The starting design was a 65-residue minibinder that lay against the bacterial streptomycin biosynthesis enzyme StrG with a helix and three strands. All structures here were computed, so every effect on binding is a prediction, not a measurement.

Target: MITVFRYDTSVYKFRDWAELVLGHQNLERINEKTLQNAKAPKNRVYQFITLMKNAFEADNDIRELFGQFVKNEVAIRIDFEPWLSIYPNFRVHEADQEATSPFHRDRDYLKERGSLKVWLPFTHVSKGGTLWVESEEGKKDYRPYEMKYGEALLFDSLNLEHGCFFNDSGSCRVSMDFIIRKNPMLV

Starting design: MLTEEQLESLERALERFADIFDAIYEQYPNYEVVDQYNLEDGTLYVLQNKDTGERTTVFVPKEDN

Here is the predicted structure of the unmutated complex.
Amino acid sequence: MITVFRYDTSVYKFRDWAELVLGHQNLERINEKTLQNAKAPKNRVYQFITLMKNAFEADNDIRELFGQFVKNEVAIRIDFEPWLSIYPNFRVHEADQEATSPFHRDRDYLKERGSLKVWLPFTHVSKGGTLWVESEEGKKDYRPYEMKYGEALLFDSLNLEHGCFFNDSGSCRVSMDFIIRKNPMLV
Amino acid sequence: MLTEEQLESLERALERFADIFDAIYEQYPNYEVVDQYNLEDGTLYVLQNKDTGERTTVFVPKEDN
Repeated sequence: MITVFRYDTSVYKFRDWAELVLGHQNLERINEKTLQNAKAPKNRVYQFITLMKNAFEADNDIRELFGQFVKNEVAIRIDFEPWLSIYPNFRVHEADQEATSPFHRDRDYLKERGSLKVWLPFTHVSKGGTLWVESEEGKKDYRPYEMKYGEALLFDSLNLEHGCFFNDSGSCRVSMDFIIRKNPMLV
Repeated sequence: MLTEEQLESLERALERFADIFDAIYEQYPNYEVVDQYNLEDGTLYVLQNKDTGERTTVFVPKEDN
């Protein structure tokens, strides 16, 4: 299963939130922002990810907005009740950089904790900077999913290999993704 | 639009993050972190060996107050 869907960004203002947290209005040029912390990891991408993760965990309003997104936009597109105790992962893929994450399927890491994934860019994504997903398990025929802010990809990330290539789009990507699974307490 | 308290919280988060990565790299010196998953009970880090490409995972549970 691989499905692209649209949602109302005037309701679900995830990009506005990310701009506030990162202190930069032009997310596509986040590579222009200078970060300095003597103890921080040298890879600046993880500093941006950490800022978004911490802000999400500290801000009840964004968590409530996320929960409403899952309930109103994701739950209507699946045949089970999503378990709302999940957290999003935040990601940055700077222009003219290799992806930090190798191609994978989530069962390689998450085992029984994986299921479906929603991949949601806050920025326009194109070319090597998209998410690439194989069409069928093990086929390795990776296809790009070019999307804009206001679109999200729902797919079987447990079984389908996915990843990113060198970002040759000329634009940085800022995005989130999260796992949708059945409540383990239900039959 | 962040408050002074929110800015202090972000700075402490960066310091904790650096401490976590330092601990991971002390235990796995020829590896680098290539991915992470935020789960309800902690963070799963994906490591890859710089020489062989071999992958392994390290789970870091949430700290309770």

The binder's helix rested on target Y46, T50, L51 and N54. Its strands covered target P102, Y109 and L110 and made polar contacts with K53, R91 and H104. Each design below was compared with the parent, the best design up to that point.

Design 1, with D19→Y and E40→K, was predicted to bind far worse. Binder D19 had formed a salt bridge with target K39, and binder E40 another with target R113. The variant had no reliable pose, but losing both acids and putting lysine near an arginine plausibly spoiled the charge match.

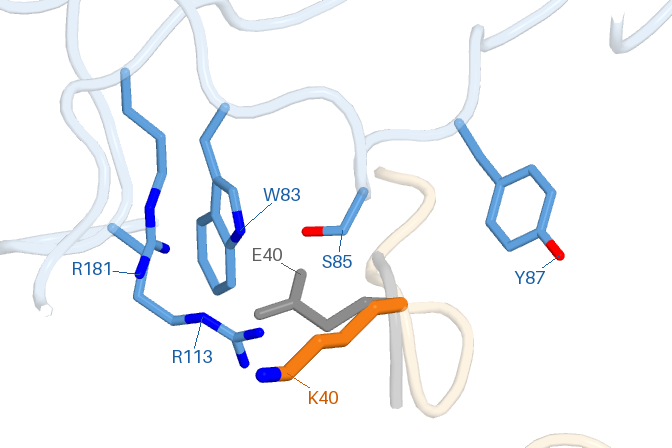
E40→K laid onto the parent's pose near target W83, R113 and R181, with the old side chain gray, the new one orange and target residues blue. Only one of the repeated predictions is pictured each time, with dashes for its possible hydrogen bonds; some don't hold up in repeat predictions, and the text doesn't count them.

Design 2 combined F21→L with D35→Y and ranked far worse. Binder F21 had rested against target Y46, while binder D35 had paired with target R91 and hydrogen-bonded to S101. The model could not place the variant confidently; a bulky ring may fit that polar site poorly.

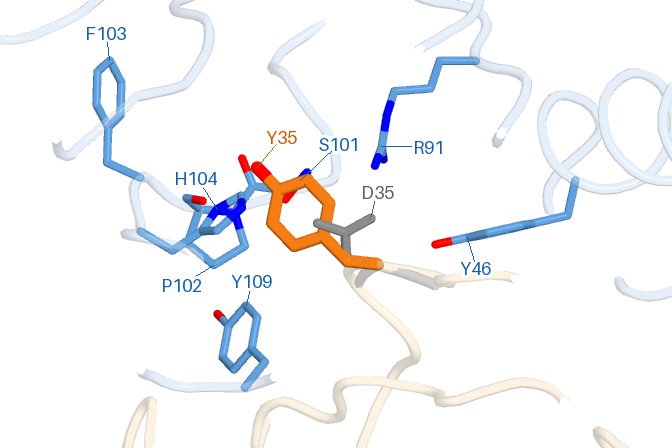
D35→Y laid onto the parent's pose near target R91, S101 and H104.

With A13→M and E40→Q, design 3 had lower predicted affinity. The methionine reached target T50 as well as N54. The neutral glutamine gave up target W83 and the R113 salt bridge for contacts with S85, perhaps a poor exchange.

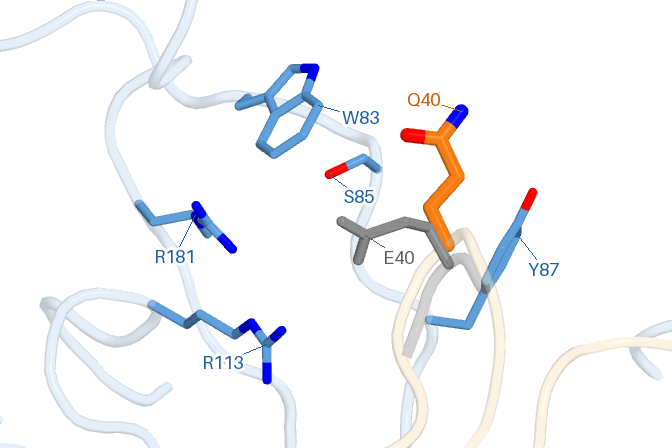
E40→Q with target W83, S85 and R113.

Design 4 introduced F17→L and Q36→D, outperformed the parent in silico and took its place. In the helix, binder L17 kept target P41 and Y46 but left T50. On the first strand, Q36 had only grazed the target, whereas D36 formed a salt bridge with target R91 and hydrogen bonds with N89 and R91. The new charge pair was a likely contributor, though it was not tested alone.

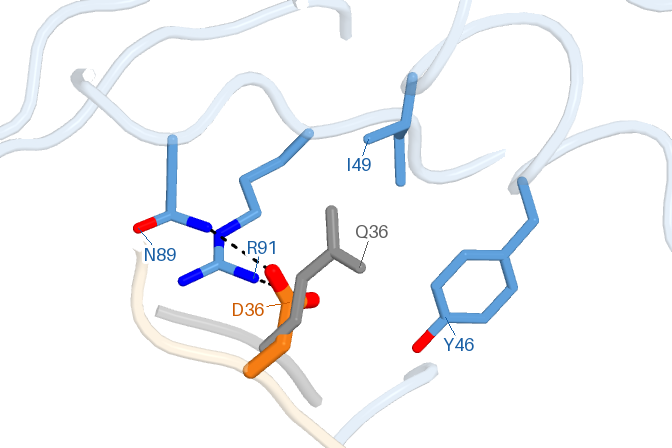
Q36→D with target N89 and R91.

Design 5, carrying N38→S and K62→I, ranked worse. The shorter serine still made hydrogen bonds, but lost the asparagine's packing against target K53, Y87 and N89 and its bond to the P88 backbone. Binder I62 lost the lysine's contact with target Y87, so both replacements thinned the same patch.

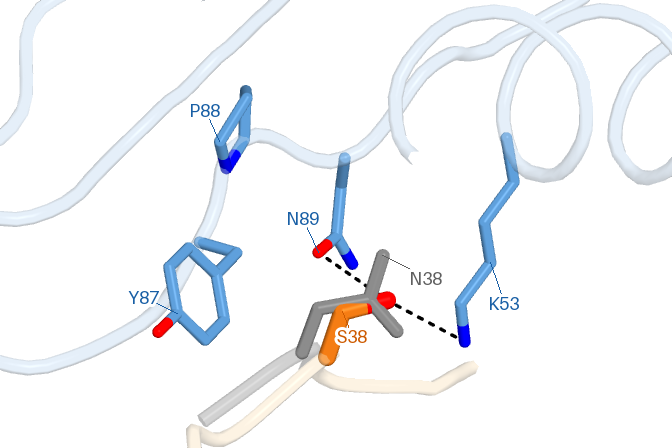
N38→S with target K53, Y87, P88 and N89.

Predicted affinity was higher for design 6, with L10→M and D35→N, and it became the parent. The flexible methionine kept target L51 and also reached V21. Binder N35 traded the salt bridge for hydrogen bonds to target R91 and S101. A neutral amide may have sufficed because binder D36 already supplied a charge for that arginine.

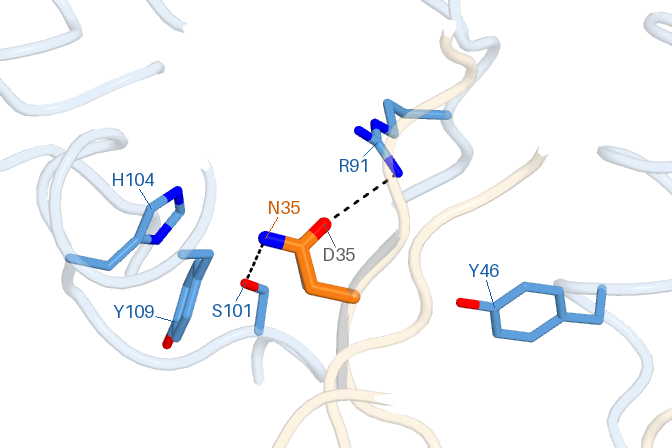
D35→N with target R91 and S101.

Design 7 paired A13→G with V34→I and was predicted to bind far worse. Binder A13 had packed against target N54; glycine hardly met it, and binder S9 lost its hydrogen bond to the same residue. Binder I34 kept target P102 and added a backbone hydrogen bond to S101, while binder N35 lost its hold on that serine.

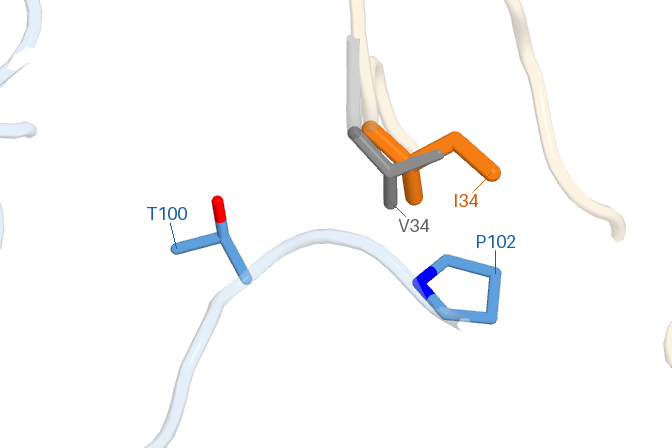
V34→I with target T100 and P102.

Design 8 brought Y45→W and K62→R, ranked better and was carried forward. Neither position had steadily touched the target in the parent. The larger ring of binder W45, on the second strand, reached target Y46, and binder R62, in a loop, formed a salt bridge with target E57 and lay against Y87. These gains apparently outweighed lost hydrogen bonds to target N89 and K53.

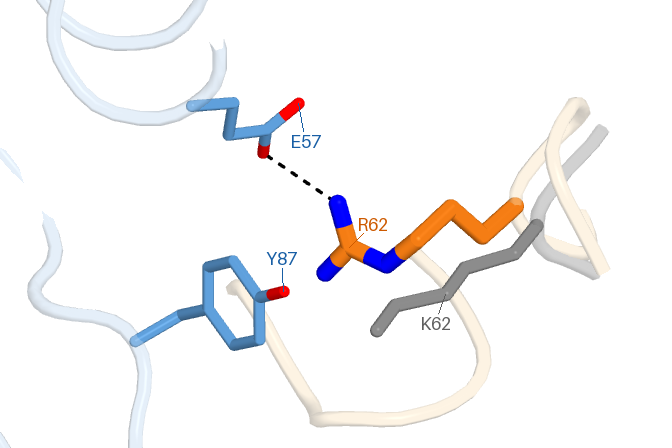
K62→R with target E57 and Y87.

Design 9 applied A13→G and V34→I to this new parent and underperformed it in silico. Binder I34 again touched target P102 and S101, and hydrogen bonds to target N89 and K53 returned. However, binder G13 and S9 again failed to hold target N54.

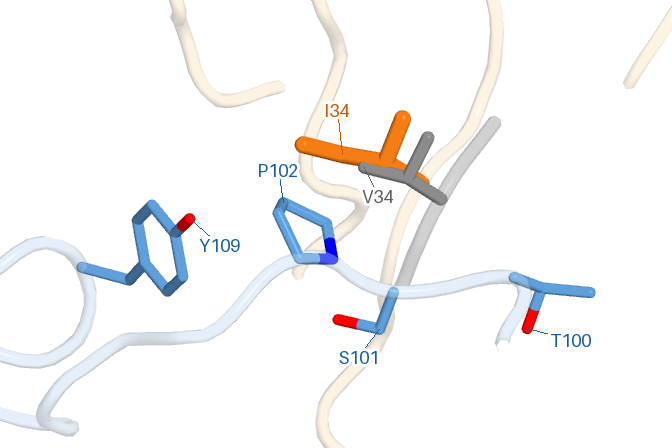
V34→I with target S101 and P102.

Design 10, with A13→G and D22→A, ranked far worse. Binder position 22 made no lasting target contact in either form, while the grip on target N54 slipped once more. The recurring loss pointed to glycine, which lacks alanine's methyl group and tends to destabilize helices, although it was never tried alone.

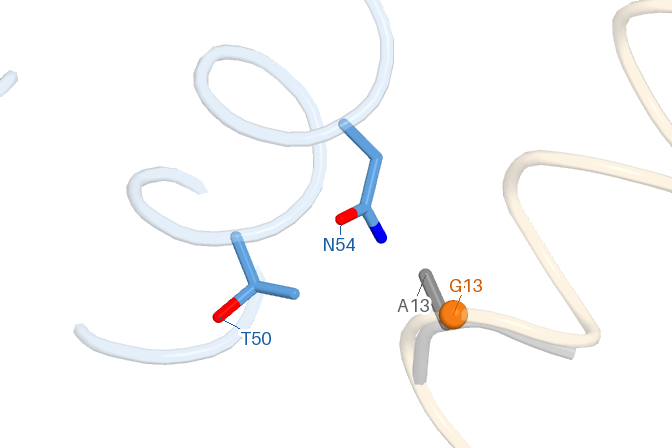
A13→G with target T50 and N54.

Design 11 made the replacements R16→L and L17→A, and predicted affinity was about unchanged, so the parent stayed. Binder R16 had merely brushed target N54, and L16 had no steady contact. Binder A17 kept target P41 and T50 but lost Y46, while binder L14 gained P41, which may have compensated.

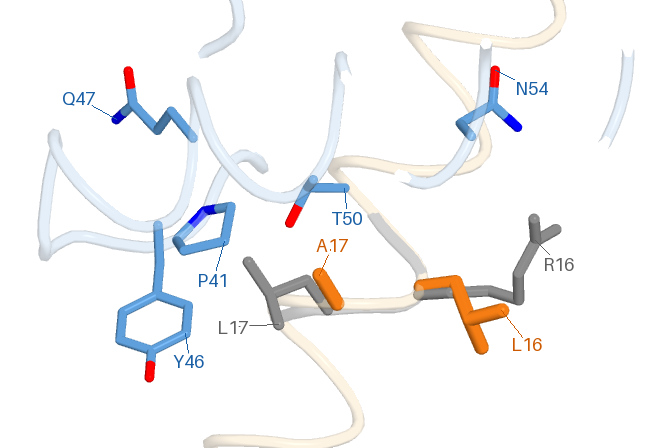
L17→A and R16→L with target P41, Y46, T50 and N54.

Design 12, bearing A18→Y and F21→L, was predicted to bind worse. Binder A18 had touched target A40; tyrosine added target N37 and Q47, with a hydrogen bond to the latter. Yet binder L21 lost the phenylalanine's contacts with target P41 and Y46, and binder L14, E15 and L17 each lost a contact. The helix may have been seated less snugly.

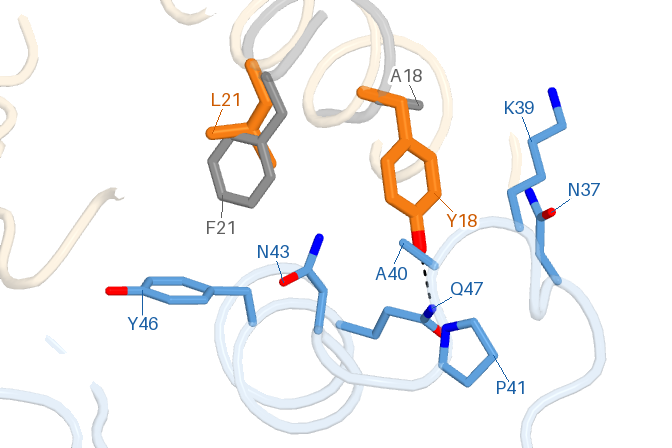
A18→Y and F21→L with target N37, A40, P41, Y46 and Q47.

For design 13, with E11→Q and L14→T, predicted affinity was far lower. Binder position 11 only skimmed target N37 before and after. Binder L14, by contrast, had nestled among target A40, Q47, T50 and L51, where the smaller, polar threonine made only glancing contact. Lost hydrophobic packing was the likelier cause.

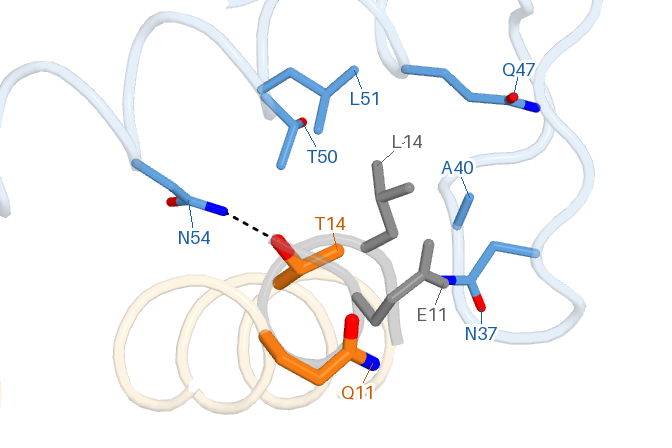
L14→T and E11→Q with target N37, A40, Q47, T50 and L51.

Design 14 combined E15→Q with N35→R and ranked far worse. Binder E15 had lain against target K39, and binder N35 had hydrogen-bonded to target R91, S101 and H104. No dependable pose emerged, but a long, positive side chain beside target R91 could bring both crowding and repulsion.

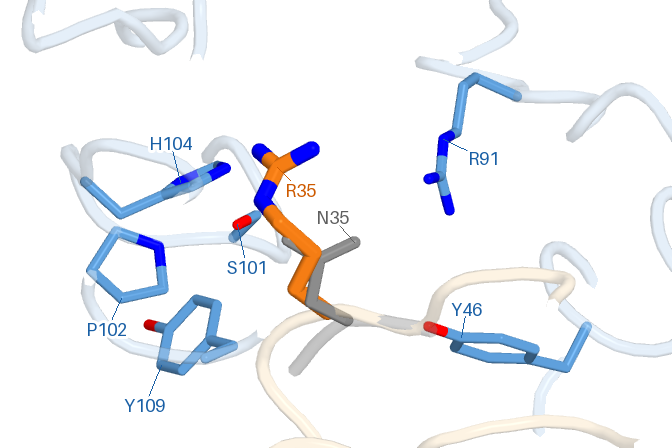
N35→R laid onto the parent's pose near target R91, S101 and H104.

With L14→A and Y37→L, design 15 underperformed the parent in silico by a wide margin. Binder A14 lost the leucine's packing altogether, and binder L2, S9 and M10 lost contacts too. Binder L37 still touched target Y109 and L110 but, lacking tyrosine's hydroxyl, could not hydrogen-bond to target H104 and D106.

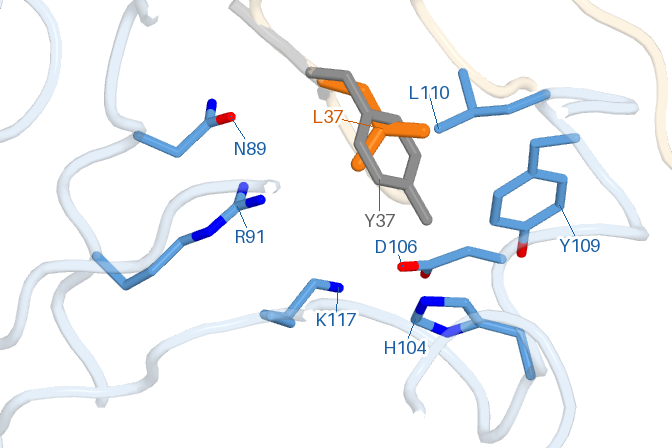
Y37→L with target H104, D106, Y109 and L110.

Design 16 introduced A13→Y and V46→W and was predicted to bind far worse. Both larger side chains touched more: binder Y13 added target T50 and K53, and binder W46 added target H104 to Y109. But binder S9, M10 and L17 lost their contacts with target N54, V21 and Y46, respectively, suggesting that the bulk displaced the helix.

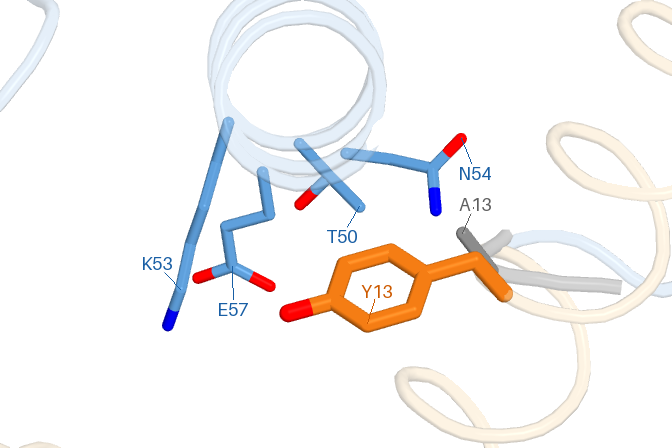
A13→Y with target T50, K53 and N54.

The best overall was design 8, which ranked far better than the start and had a confidently modelled interface. It carried L10→M, F17→L, D35→N, Q36→D, Y45→W and K62→R.

Final design: MLTEEQLESMERALERLADIFDAIYEQYPNYEVVNDYNLEDGTLWVLQNKDTGERTTVFVPREDN

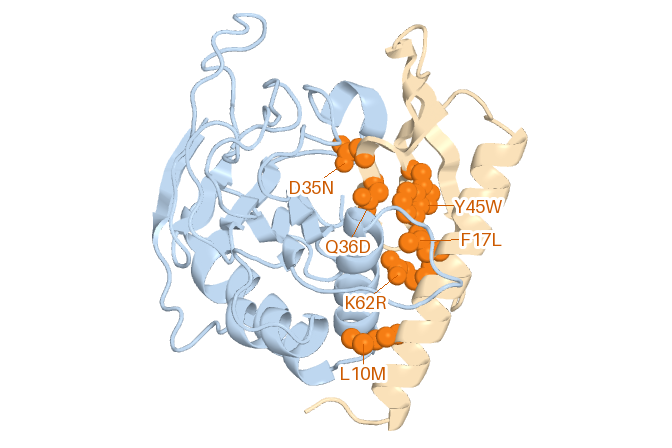
The final complex, with the target pale blue, the binder pale orange and side chains that differ from the start as orange spheres.

Because replacements came in pairs, single-position preferences remained inferences. On the binder's helix, the predictions favored methionine at 10 against target V21 and L51, alanine at 13 against N54, leucine at 14 among Q47, T50 and L51, and phenylalanine at 21 against P41 and Y46. Binder position 17 tolerated a smaller side chain.

On the strands and loops, they favored a compact polar residue at binder 35 and an acid at 36 for target R91, tyrosine at 37 for H104 and D106, and asparagine at 38 beside Y87. An acid at binder 40 suited target R113, tryptophan at 45 suited Y46, and arginine at 62 suited E57. They disfavored glycine or bulk at binder 13, shrinking 14, large side chains at 35, and positive charges facing the target's arginines.